# Replacements in an antibody Fv against a bacterial GTP cyclohydrolase

The binder covered a tyrosine-rich patch of a bacterial GTP cyclohydrolase, formed by helices, a neighbouring strand and short loops. All structures and outcomes here came from prediction, not from measurements at the bench.

Target sequence: MFLIELTYIRDLAYIDSLLRAHNAFLQQHYDAGHFLFSGRKVPREGGLIVANFSSLQAAHEAIQQDPFYQYGAAEYRFIEFAPTRVHPDAQQQFEHVVNNN

Starting Fv, numbered sequentially along each chain: VH: EVQLVESGGGLIQPGGSLRLSCAASGLTLSKHYMHWVRQAPGKGLEWVSVLENSGFAKYADSVKGRFTISRNNSKNTLYLQMNSLRAEDTAIYYCARGYKGGLDSWGQGTLVTVSS VL: DIQMTQSPSSVSASVGDRVTITCRASQGILDNLAWYQQKPGKAPQLLIYAGSKLQSGVPPRFSGSGSGTDFTLTITSLQPEDFASYYCQQLLMKTPPTFGGGTKVEIK

Folding the sequences together gives this model.
Amino acid sequence: MFLIELTYIRDLAYIDSLLRAHNAFLQQHYDAGHFLFSGRKVPREGGLIVANFSSLQAAHEAIQQDPFYQYGAAEYRFIEFAPTRVHPDAQQQFEHVVNNN
Amino acid sequence: EVQLVESGGGLIQPGGSLRLSCAASGLTLSKHYMHWVRQAPGKGLEWVSVLENSGFAKYADSVKGRFTISRNNSKNTLYLQMNSLRAEDTAIYYCARGYKGGLDSWGQGTLVTVSS
Amino acid sequence: DIQMTQSPSSVSASVGDRVTITCRASQGILDNLAWYQQKPGKAPQLLIYAGSKLQSGVPPRFSGSGSGTDFTLTITSLQPEDFASYYCQQLLMKTPPTFGGGTKVEIK
């Protein structure tokens, strides 16, 4: 599992000009089962994506399709983690990625 | 204050190898996109490589398969490993930080001369 | 790859002149263009980023304009210290970030 952090490096007008295409990119990866949830940082300085990829290489290849990456709107940090716990109410959604140590 | 200091340049014969270093202070290399840019004597600037903060690397077609960009985070140092050097690789090599659509900090450069 | 065509290759001008340098991208780059100044024997220095934004410490006589494919660097009143070479660069992350061929500004 990856936590993918986006940090905006352009102003919000520039970000908004790419937002429609960025949302289409997100939807494609939600449809493929790669993205589990995502959202904006508070304050609006970037975003977070929780993603299921088998490797860092796969996660980076997916991010190369992001208009925010392609047009230099954001920088990306990738944190790989092994989920070991999940809230009982979300158990069904995460059962295939959780490893109880 | 950001400072970038390149080293490791020198005279080498064709087919040889060199490793360039770029020691950084005033910034954490792993948080930034870091570039190598070269300039042949009397010529313009040529982009060579970038190492993204994520660790992914990209290269100019002219150096793909011969050059490798890397970093050591504990030493805060960027590297360019140059193999199978050719006469056309003769240049001053600069390291630079990429930020907000520009290379906003540059080192002084290190000279690489490839000749027999 | 995106080819950056920079013109003129050189210009001779007097102190106080307005100097204009153009840069054209072979395909659209939005505002992802930077301008650099390089004095003889020195490393390049960033002047303009994001097509038109002035880097900290750069005199206001420098300005950048344009978007898409056509970009301009303007020096509104040339000073003796502006004798240098100038380069544009596109910095799209989906392609190699290529430079223009450069413009040498000579003080007459």

VH CDR-H2 lay against target H60, Y69, Y76 and F78. VL CDR-L1 met target R10, Y14 and Y71, while CDR-L3 ran along Y69 to Y71. Each mutant was compared with the parent sequence, the best design at that point.

## VH G to D at position 101, VL M to A at position 93

This mutant was predicted to match the parent sequence. In CDR-H3, VH D101 formed a salt bridge with target R10, which glycine had only grazed. VL A93 kept methionine's packing on target Y69 and its backbone hydrogen bond to Q70. Other VL contacts with target R10, D11 and Y14 disappeared, perhaps offsetting the gain.

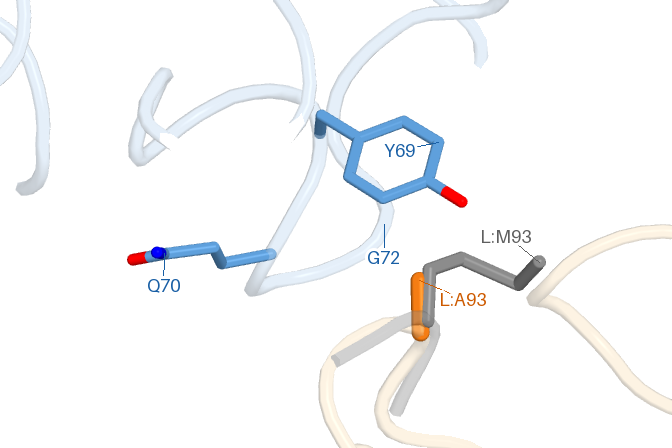
VL M to A at position 93 beside target Y69, Q70 and G72, with the old side chain gray, the new orange and the target blue. These views use one predicted model apiece and draw its polar contacts as dashes; a bond that most other predictions lack is treated as absent in the text.

## VH E to D at position 52, VL L to F at position 92

This pair looked like a large step backward in predicted binding, with no reliable pose. VH E52 had hydrogen-bonded to target H60 and Y69, and VL L92 had packed on Y71. Aspartate may have fallen short, or phenylalanine may have crowded the tyrosine.

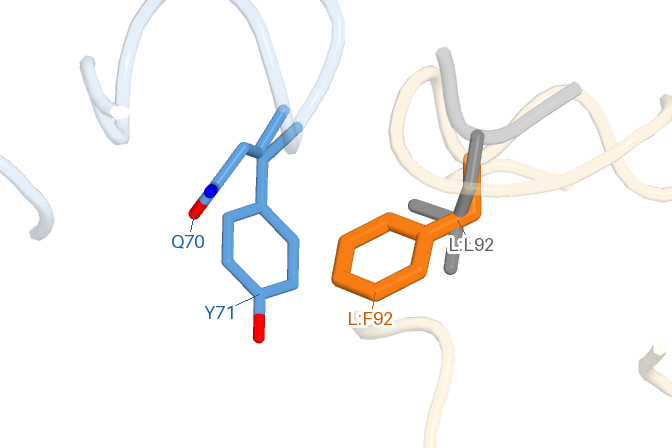
VL L to F at position 92, overlaid on the parent pose near target Q70 and Y71.

## VH F to N at position 56

This mutant was predicted to bind far worse and could not be placed confidently. VH F56 had packed against target H60, and a small amide probably could not replace the ring's broad surface.

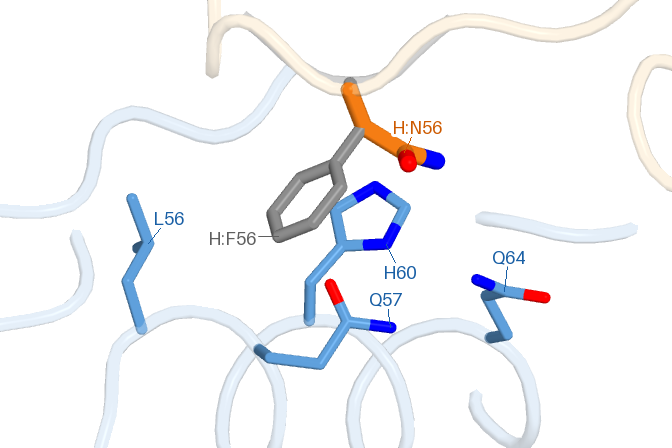
VH F to N at position 56, overlaid on the parent pose near target L56, Q57, H60 and Q64.

## VH Y to F at position 33, VL L to F at position 30, VL N to V at position 32

These replacements rendered the binder less potent in the prediction. VH position 33 remained peripheral, and VL F30 added target L18 to leucine's packing on Y14 and Y71. VL V32, however, could not make asparagine's hydrogen bonds to target R10 and Y14, a plausible cost.

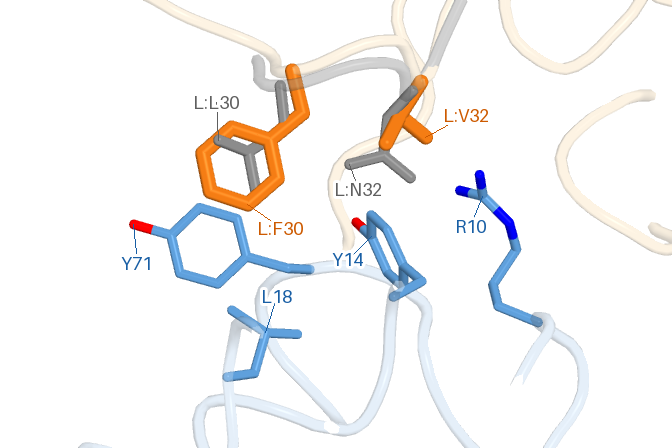
VL L to F at position 30 and N to V at position 32, with target R10, Y14, L18 and Y71.

## VH E to G at position 52, VL L to E at position 92

On this prediction, the pair made binding much weaker, and no dependable pose emerged. Glycine removed the VH side chain that reached target H60 and Y69, while glutamate put a charge where VL leucine had met Y71. Either could have been responsible.

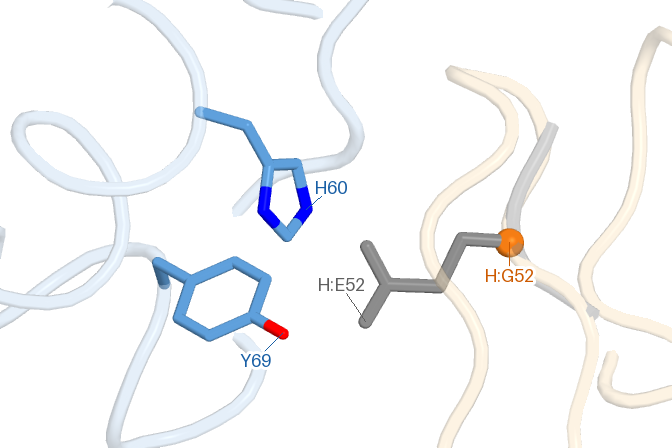
VH E to G at position 52, overlaid on the parent pose near target H60 and Y69.

## VH N to D at position 53

With this replacement, the modelled association seemed to deteriorate, and the pose became uncertain. VH N53 had hydrogen-bonded to the strand backbone at target Y76. Aspartate has a similar shape but cannot donate a side-chain hydrogen bond, which may explain the loss.

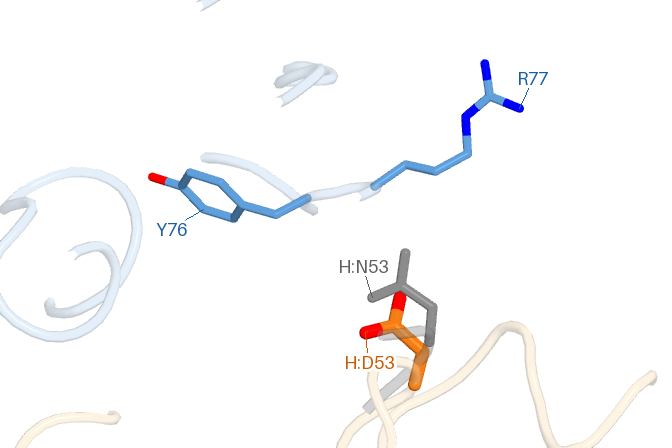
VH N to D at position 53, with target Y76 and R77.

## VH F to S at position 56, VH K to A at position 100

The parent sequence was predicted to be by far the better binder, and the mutant lacked a trustworthy pose. Both replacements shortened packing side chains: VH F56 had rested on target H60, and VH K100 on I9. The earlier asparagine result suggested that losing the ring could suffice.

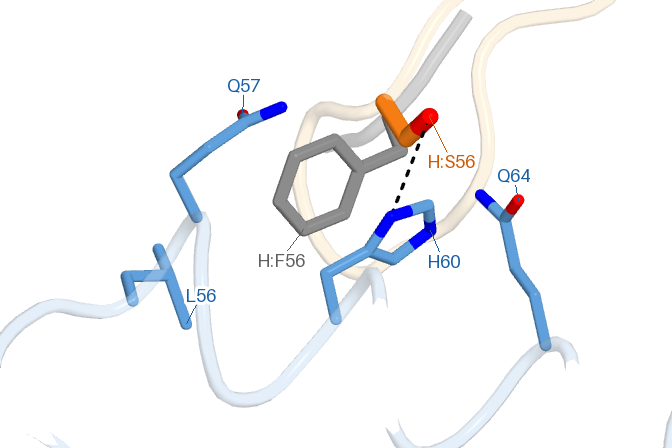
VH F to S at position 56, with target L56, Q57, H60 and Q64.

## VH E to L at position 52, VH G to N at position 101

This mutant looked like a step backward in computed binding. VH L52 still packed on target Y69 but lost glutamate's hydrogen bonds to H60 and Y69, and the bond from VH K58 to Y69 also vanished. VH N101 only brushed the target, so the lost polar contacts seemed the likelier cause.

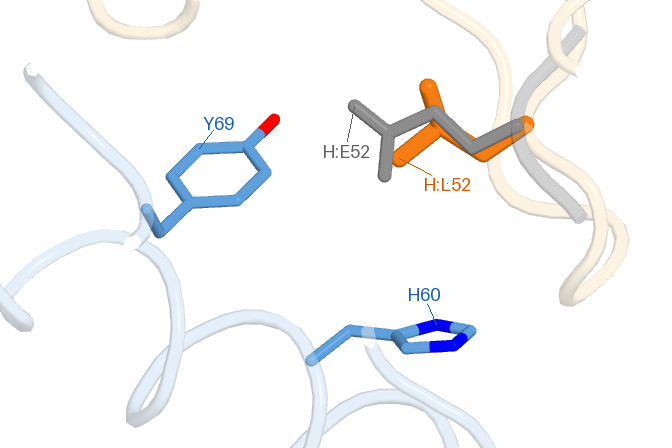
VH E to L at position 52, with target H60 and Y69.

## VL N to S at position 32, VL L to E at position 92

For this mutant, predicted binding was far worse, with no credible placement. Serine may have been too short for VL N32's hydrogen bonds to target R10 and Y14, and glutamate again replaced the nonpolar contact with Y71. Their effects could not be separated.

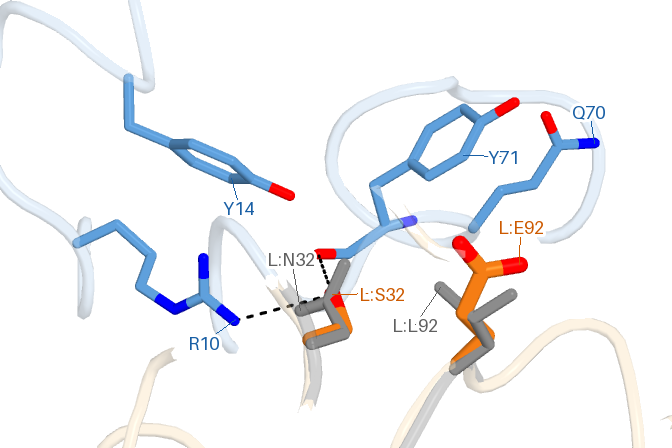
VL N to S at position 32 and L to E at position 92, with target R10, Y14, Q70 and Y71.

## VL A to E at position 50

This replacement rendered the binder more potent in the prediction, and the mutant became the parent sequence. In CDR-L2, alanine had scarcely reached target R10, whereas glutamate packed against it and formed a salt bridge. That pairing apparently outweighed the loss of VL N32's hydrogen bond to R10, VL D31's packing on Y14 and VL K53's salt bridge to D11. VL K53 now sat near the like-charged R10.

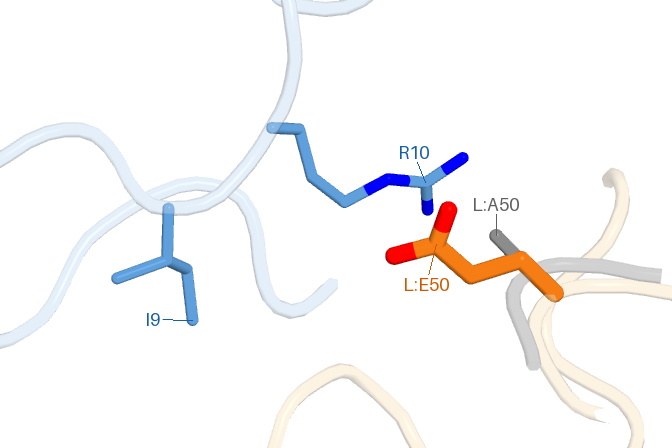
VL A to E at position 50, with target I9 and R10.

## VL L to I at position 30, VL T to G at position 95

On this prediction, the pair made binding stronger, and both replacements were carried forward. VL I30 packed on target Y14 and Y71 just as leucine had, and VL position 95 made no lasting contact before or after. The contacts did not explain the gain.

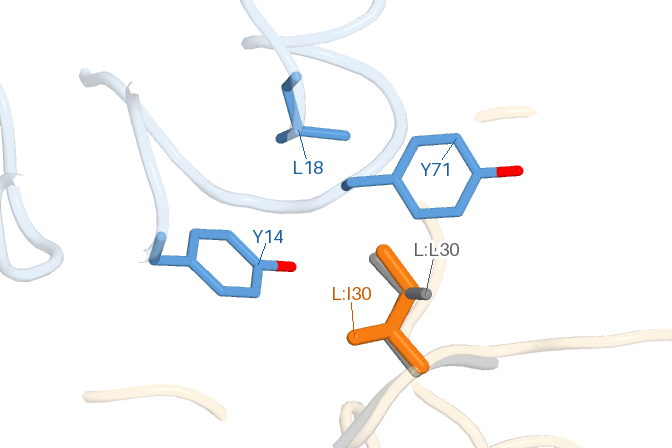
VL L to I at position 30, with target Y14, L18 and Y71.

## VH Y to W at position 33, VH F to Q at position 56, VL M to S at position 93

With these replacements, the predicted association seemed to weaken. VH W33 gained packing on target Y69, and VL S93 kept methionine's contacts. VH F56 had by now spanned target Q57, H60 and Q64; glutamine lost Q57 but added a hydrogen bond to Q64. Removing the ring was a plausible, though unisolated, cause.

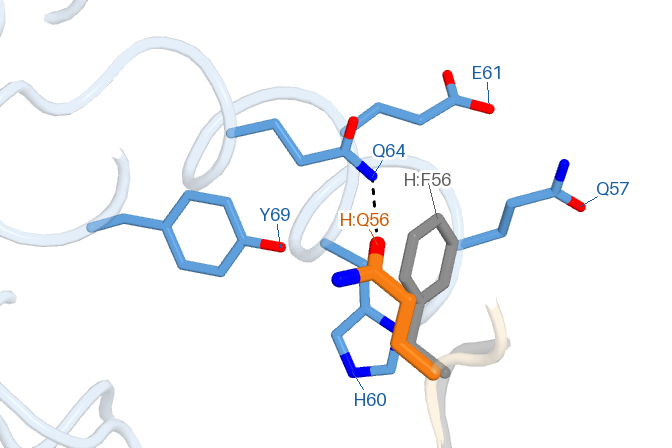
VH F to Q at position 56, with target Q57, H60, E61, Q64 and Y69.

## VH F to N at position 56, in the updated parent sequence

The parent sequence was predicted to far outperform this mutant, which again had no reliable pose. The retained VL replacements evidently could not compensate for removing the ring from target Q57, H60 and Q64.

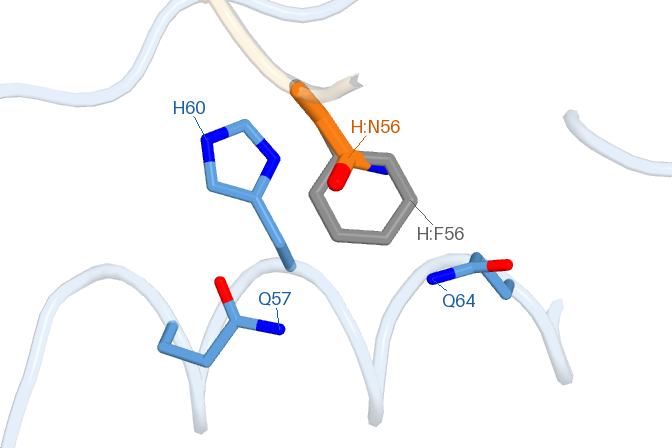
VH F to N at position 56, overlaid on the parent pose near target Q57, H60 and Q64.

## VH K to R at position 31

This mutant looked like a wash in predicted binding and was not kept. In CDR-H1, lysine had only skimmed target E75, and arginine made no persistent contact, consistent with a peripheral position.

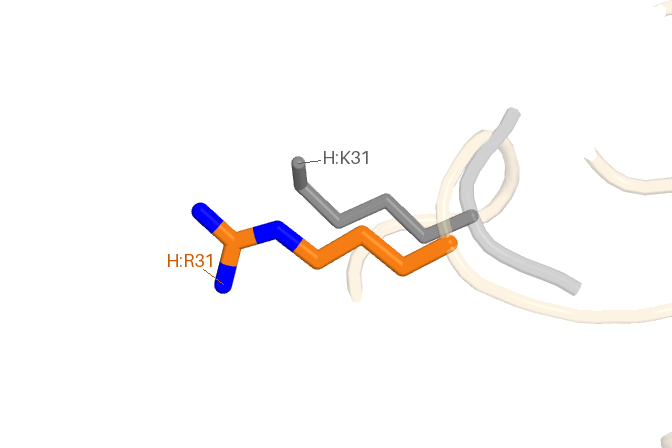
VH K to R at position 31, with no target residue close enough to draw.

## VH G to R at position 98, G to N at position 101 and G to P at position 102

This mutant was predicted to bind better, and all three replacements were kept. None of these CDR-H3 glycines had made steady target contact. Afterwards, only VH N101 lightly touched target I9, R10, Y71 and G72. Replacing glycines may have stiffened the loop, but the contacts offered little explanation.

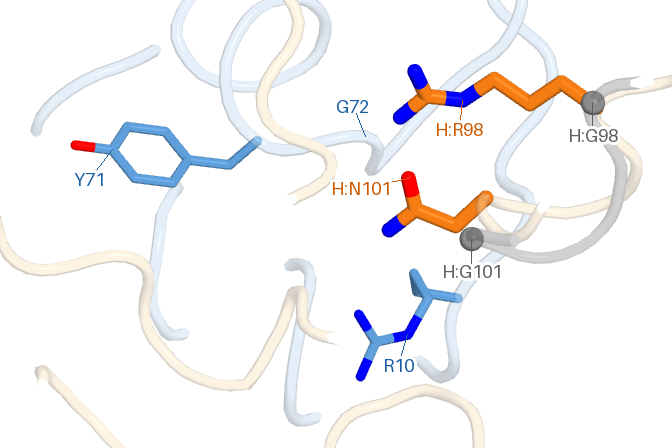
VH G to N at position 101 and G to R at position 98, with target R10, Y71 and G72.

## What the predictions favored

The best design combined VL I30, E50 and G95 with VH R98, N101 and P102. It had a confidently modelled interface and was predicted to bind far better than the start.

Final Fv: VH: EVQLVESGGGLIQPGGSLRLSCAASGLTLSKHYMHWVRQAPGKGLEWVSVLENSGFAKYADSVKGRFTISRNNSKNTLYLQMNSLRAEDTAIYYCARRYKNPLDSWGQGTLVTVSS VL: DIQMTQSPSSVSASVGDRVTITCRASQGIIDNLAWYQQKPGKAPQLLIYEGSKLQSGVPPRFSGSGSGTDFTLTITSLQPEDFASYYCQQLLMKGPPTFGGGTKVEIK

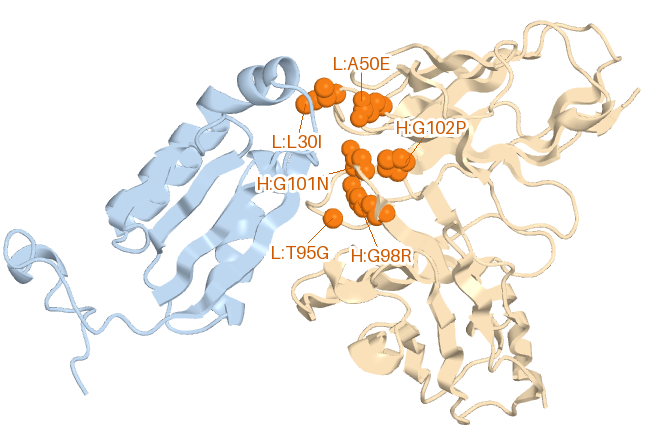
The final complex, with the target pale blue, the binder pale orange and changed side chains as orange spheres.

The predictions favored an aromatic ring at VH position 56 against target H60 and Q64, and a neutral amide at VH position 53 for the Y76 backbone. Target R10 suited acidic partners, VL D31 and especially E50.

Less isolated evidence favored hydrogen bonds from VH E52 and K58 to target Y69, and from VL N32 to Y14. Aliphatic VL I30 and L92 covered target Y14 and Y71, while VL position 93 kept its backbone bond to Q70 with varied side chains.

The clearest things to avoid were a small polar residue at VH position 56 and aspartate at VH position 53. Mutants that replaced VH E52, VL N32 or VL L92 also had weaker predicted binding, though always alongside other replacements.